Q: The target is an RNA polymerase sigma-70 region 2 domain-containing protein from Chitinophaga.

Target sequence: MQQAAVHIDDYLITERLIAGDHHAQEWVYDHYSPALYSIILQVVGDTHKAEDVLTRLFVQIFKTIRTYRDSGNTTLFGWMMRIAREMAVLEAVDTNDSDMGNEVVKADGSLIQRFSNRLPAQGRTIFHLCYYKGLPKEAVARILGIQTEEVTTQLREIMVQFRKFLGE

Starting minibinder: MDEEDFKKFFFEIFALLDIAFLFMDLLDDDDDDDDDDEEAAEDIQAIFEEVYRMFRKAMKKFGKKDYKHYEKKFRKKIKVLFFQ

Computed backbone of the complex, before any changes:
């Protein structure tokens, strides 16, 4: 009951997006564009670039929504974040892309970046893969060469750190 | 504080909420056997309550212009946990 309502919303909105429902498209833009813009801005570091990427992002999302269900992402937002991150990295490529991605973290105005900076190196990587790339635990485990159980254990530790961060 | 600063802060609160949903999705899965715990559920609940507290604090400080609009968006997103 508690988490089922969130998944039901994703399922219903996805069906409407696949059908090309203009009201569903507007709802998705209104509800997700602020968070997606923040993610993009953290990568590109430039408000004009972030606005351009955001516009192209929603065109891409609505064009490729059918692929969401086969993507391995548990939530619609996770899938959209992955696309947003990928497009933002591409936009940043005309400067050193590894520098641009990491340099956004040093701008200390972002709460998510301040939280991420507190994590041990492997925990930060796990958090980034899950949050920014939208990868499921099994894919993260494969990338890092560790067991899925270990990823789950570290995610629980990250959650505890997140709770402490929010309470400060 | 200008409107752009307010929008950025509101967007960060929404992003924190989505991180809370990420933990709920990844840790409330029935894919491990050391979980059976009210403790994980309590931690997740506490995270949502704290994000809500931060949202209310931000609205109090910054949200005089379009306060009801942002509150409606936030409440809709967390309606499962906060029915008020």

All structures and outcomes here are model predictions, untested by experiment.

What does the binder mutant D43P with V80E do to binding?

A: It weakens predicted binding, so the starting sequence remains the working design. D43, in the binder's second helix, rests against target M159 and forms a salt bridge with target R163; proline only grazes M159. Position 80 has no steady contact either way. Proline may distort the helix, though the two mutations aren't separated.

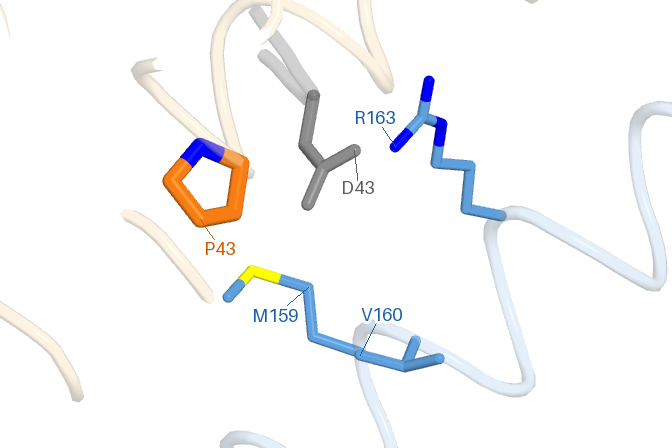
D43P, with the old side chain gray, the new one orange, and target M159, V160 and R163 blue. The close-ups each come from a single predicted structure, whose polar contacts are dashed; a bond that most other predictions lack is treated as absent in the text.

Q: Does D34W with D43L cost us anything?

A: No, modelled binding roughly holds, and neither is kept. Binder loop position 34 makes no lasting contact. Leucine gives up the salt bridge but lies against target M159, V160 and R163, suggesting that a helix-friendly nonpolar residue can stand in for the charge.

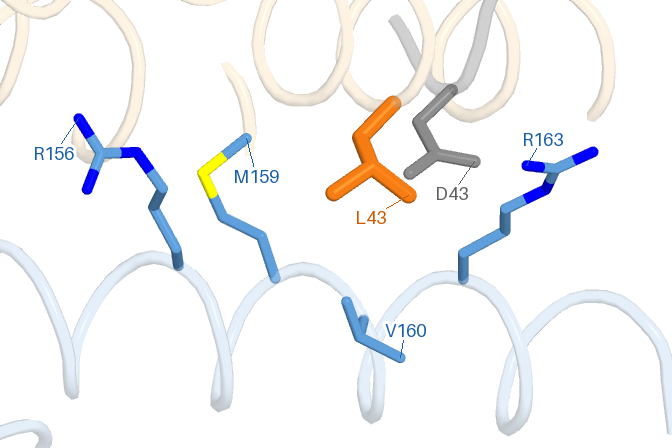
D43L beside target R156, M159, V160 and R163.

Q: Does F23E with E50H reduce binding?

A: Yes, predicted binding falls sharply, and both are dropped. Binder F23, in the first helix, nestles against target I158, M159 and F162, while binder E50 meets target L166 and G167. The mutant can't be placed reliably. A charge in that greasy patch around F23 is a plausible cause, but E50H may contribute.

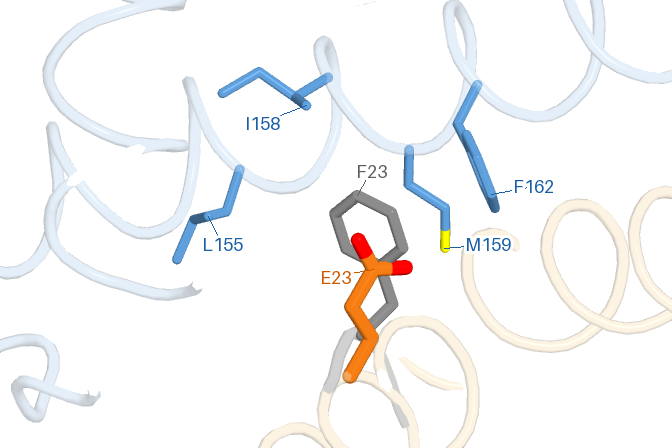
F23E laid onto the earlier pose, with target L155, I158, M159 and F162.

Q: How would binding shift if the binder took on D37N and V80I?

A: It is expected to stay about level, so the working design stands. Binder D37's salt bridge with target R156 dwindles to a glancing touch, and position 80 remains unengaged. That bridge seems dispensable, although the mutant docks differently.

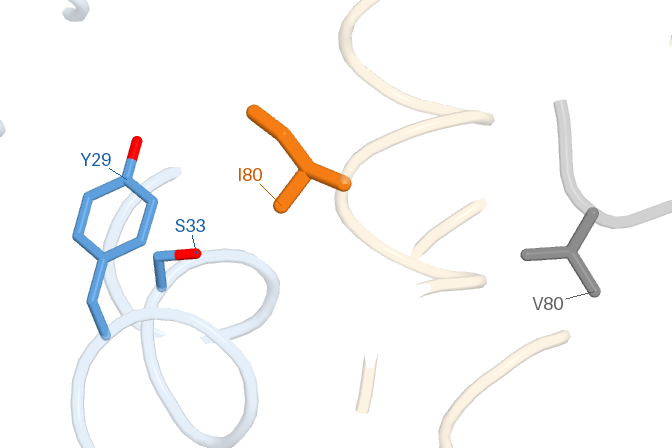
V80I near target Y29 and S33, with the old binder laid onto the new pose.

Q: Would E12D with F23Y be preferred over the working design?

A: No, the working design is predicted to bind far better and stays. Its E12 touches target S110 and L111, hydrogen-bonding to the latter's backbone. Aspartate may fall short, or tyrosine's hydroxyl may suit the nonpolar patch around binder F23 poorly. Without a trustworthy structure for the mutant, neither can be singled out.

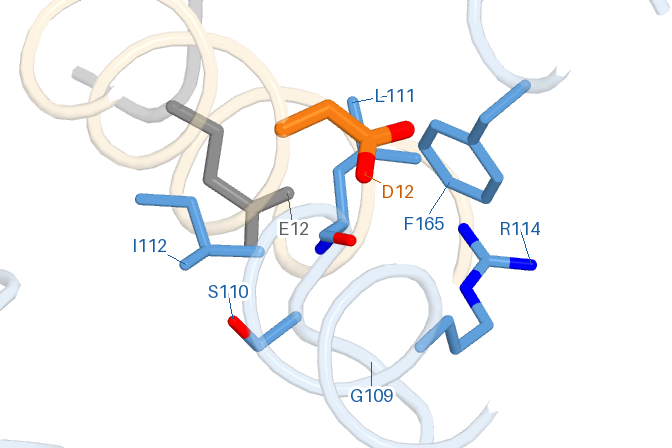
E12D laid onto the earlier pose, near target S110, L111 and I112.

Q: Does D2T with L22M improve binding?

A: Yes, computed binding improves, and both enter the working design. Binder position 2 has no stable contact before or after. In the first helix, L22 lies against target C130 and Y131; methionine keeps both and adds target F127 as the pose shifts. Its longer, flexible chain plausibly fits this aromatic surface better, though D2T could also matter.

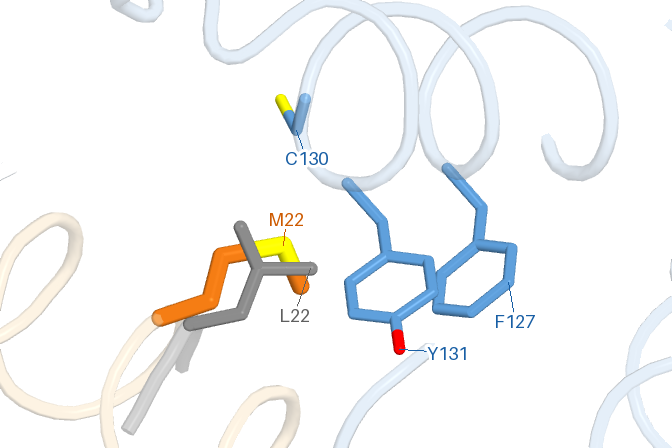
L22M with target F127, C130 and Y131, the old binder laid onto the new pose.

Q: What does E12K do to binding?

A: It weakens modelled binding, so glutamate stays. Lysine loses target S110 and the hydrogen bond to target L111, which it merely brushes. The charge reversal may matter more than that bond, which also disappears in the D34W with D43L mutant at no apparent cost.

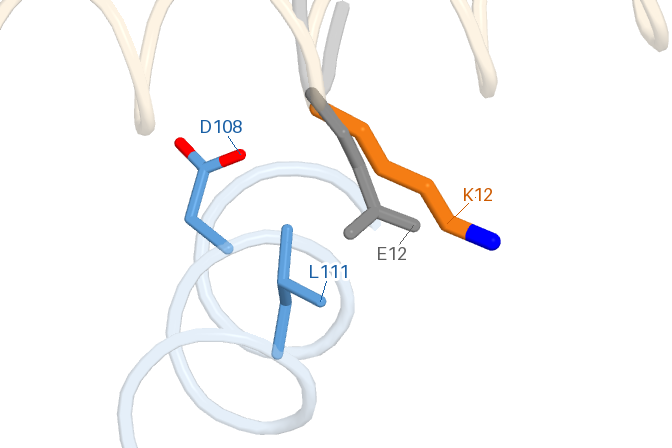
E12K with target D108 and L111, the old binder laid onto the new pose.

Q: Does F11T cost us anything?

A: No, predicted binding holds, and the working design keeps F11. At this stage neither side chain engages the target steadily, which may explain why losing the ring is tolerated.

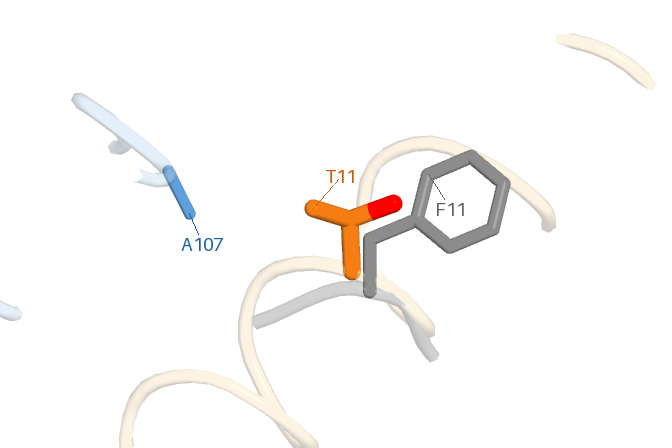
F11T near target A107, the old binder laid onto the new pose.

Q: Does D25N with K79H reduce binding?

A: No, it increases predicted binding, and both are carried forward. Neither position 25, in the binder's first helix, nor 79, in its third, holds a contact before or after. The pose shifts, but the contacts don't explain the gain.

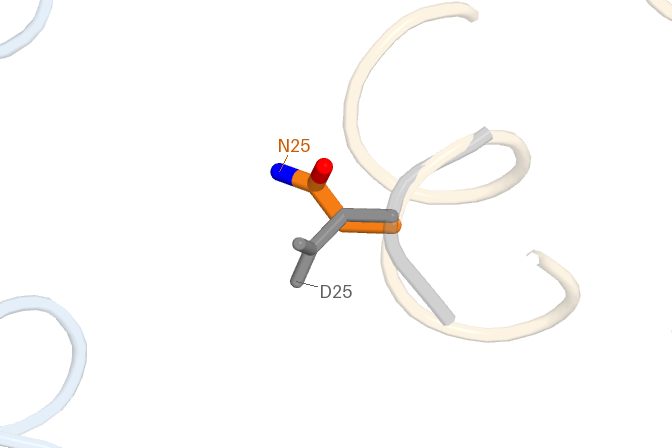
D25N, the old binder laid onto the new pose, with no target residue close enough to draw.

Q: How would binding shift with L16Y and Q84E?

A: It is expected to weaken, so neither is kept. Binder L16 sits against target F162 and L166, and tyrosine adds target L111 and I112. The binder's last residue stays unengaged. A bulky, polar-tipped ring may fit this hydrophobic spot poorly despite touching more, though Q84E isn't ruled out.

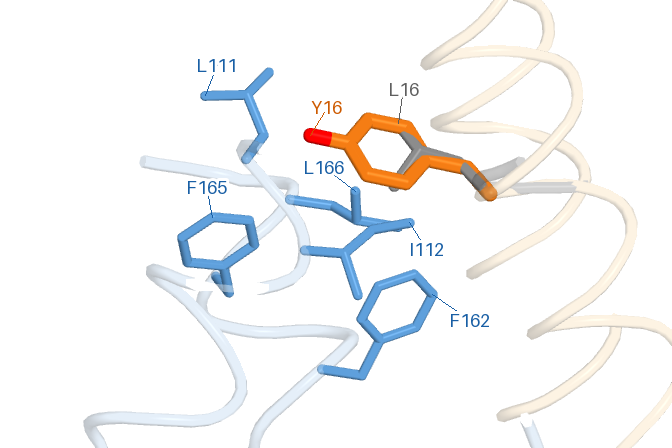
L16Y among target L111, I112, F162 and L166.

Q: Would the K76F mutant be preferred?

A: Yes, it is predicted to bind better and becomes the working design. K76, in the binder's third helix, has no steady partner, whereas phenylalanine settles against target V6, I8, H31 and Y32. The ring probably suits this aliphatic and aromatic patch. As the pose shifts, binder F14, L16 and K73 also gain target A35, I112 and P34, respectively.

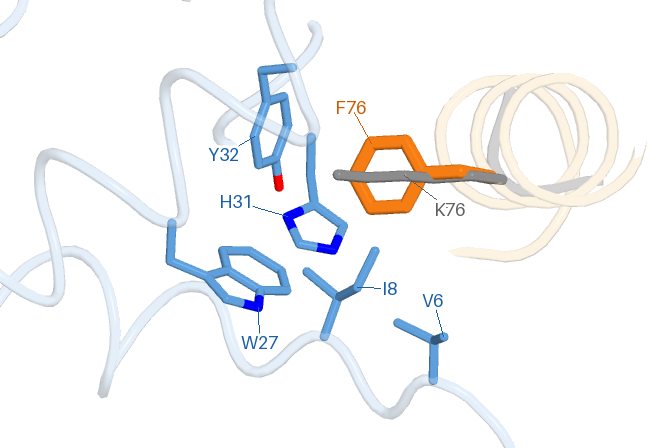
K76F with target V6, I8, H31 and Y32, the old binder laid onto the new pose.

Q: Compared with the working design, does A15G improve binding?

A: No, computed binding is on a par, and alanine stays. Its contact with target Q42 gives way to a hydrogen bond from glycine's backbone to target Y131. Contacts gained elsewhere, including binder F14 with target S38, may offset the lost methyl group.

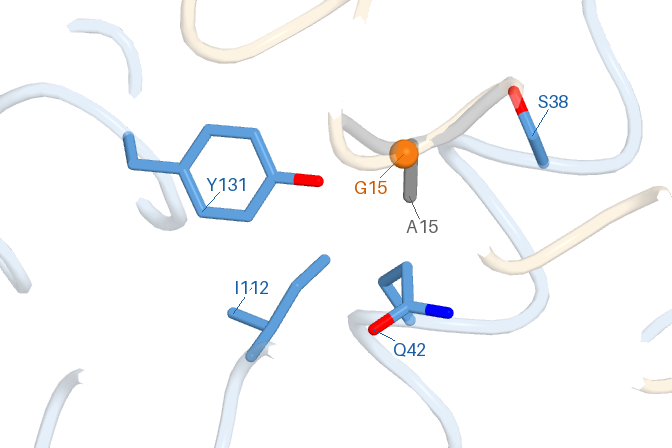
A15G with target S38, Q42, I112 and Y131.

Q: What does A40I with K77M do to binding?

A: It weakens predicted binding, and both are discarded. Binder A40 only skims target M159, while isoleucine presses against it and target R156. Binder K77 hydrogen-bonds to target S38 and the backbone of target A35; methionine touches target A35 and F77 but makes neither bond. Losing those polar links may outweigh the added packing, though A40I could share the blame.

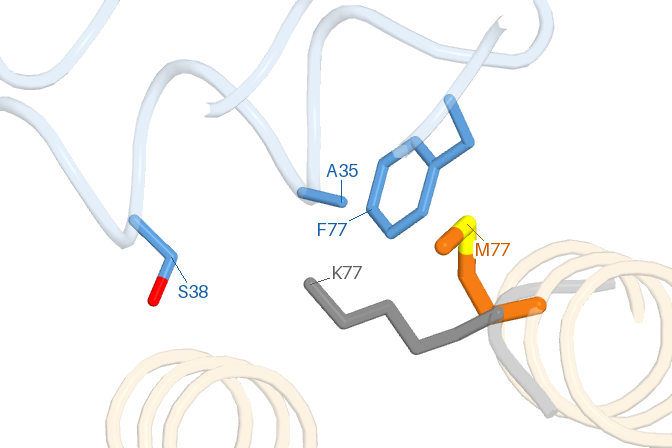
K77M with target A35, S38 and F77.

Q: Does E50M with F76N cost us anything?

A: Yes, modelled binding drops, so neither is adopted. Binder position 50 touches target L166 either way. Asparagine at 76 hydrogen-bonds to target H31 but abandons target V6, I8 and Y32. Given K76F's effect alone, losing the ring is the likelier cause.

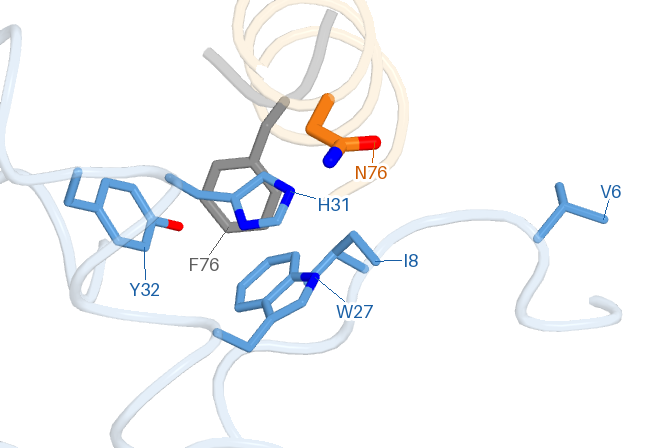
F76N with target V6, I8, H31 and Y32.

Q: Does L26Y reduce binding?

A: No, predicted binding holds, and leucine stays. Binder L26 meets target C130, K137 and L155, with its backbone hydrogen-bonded to K137. Tyrosine retains all that, adds target L135 and P136, and hydrogen-bonds to L135's backbone. The site apparently has room for a ring without rewarding it.

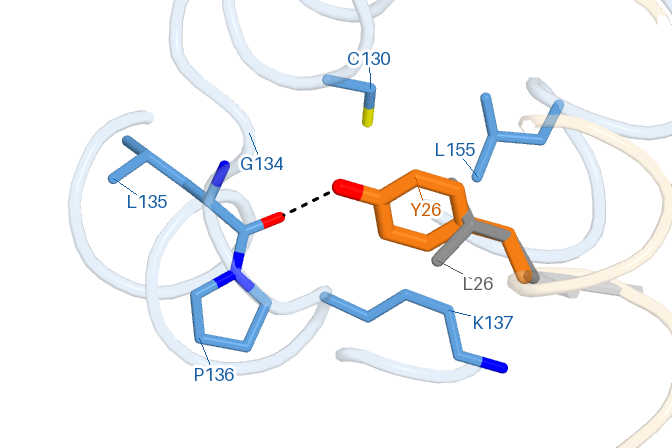
L26Y with target C130, L135, P136, K137 and L155.

Q: Which design comes out best overall?

A: The one carrying D2T, L22M, D25N, K76F and K79H. It is predicted to bind far better than the start, with a confidently modelled interface.

Final sequence: MTEEDFKKFFFEIFALLDIAFMFMNLLDDDDDDDDDDEEAAEDIQAIFEEVYRMFRKAMKKFGKKDYKHYEKKFRFKIHVLFFQ

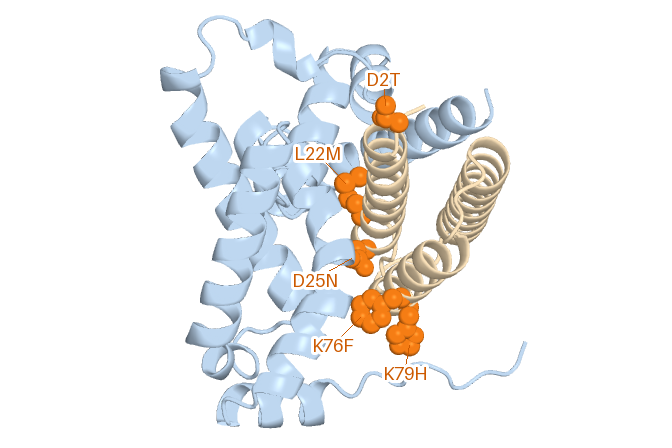
The final complex, with the target pale blue, the binder pale orange, and side chains that differ from the start as orange spheres.

Q: What does this target want from a binder?

A: The predictions favor a hydrophobic face built from binder L16, I19, M22, F23, L26, L27 and I47, covering target I112, F127, C130, Y131 and the helix from L155 to L166. They also favor phenylalanine at binder position 76, against target V6, I8, H31 and Y32, the only gain traced to a single mutation.

Around these patches, they favor glutamate at binder position 12 and probably lysine at 77, both hydrogen-bonding to the target's backbone. Binder position 43 accepts aspartate or leucine, and 26 leucine or tyrosine.

They disfavor lysine at binder position 12. Less certainly, since these mutations come in pairs, they disfavor proline at 43, glutamate or tyrosine at 23, tyrosine at 16, asparagine at 76 and methionine at 77. Extra contacts alone don't guarantee better predicted binding.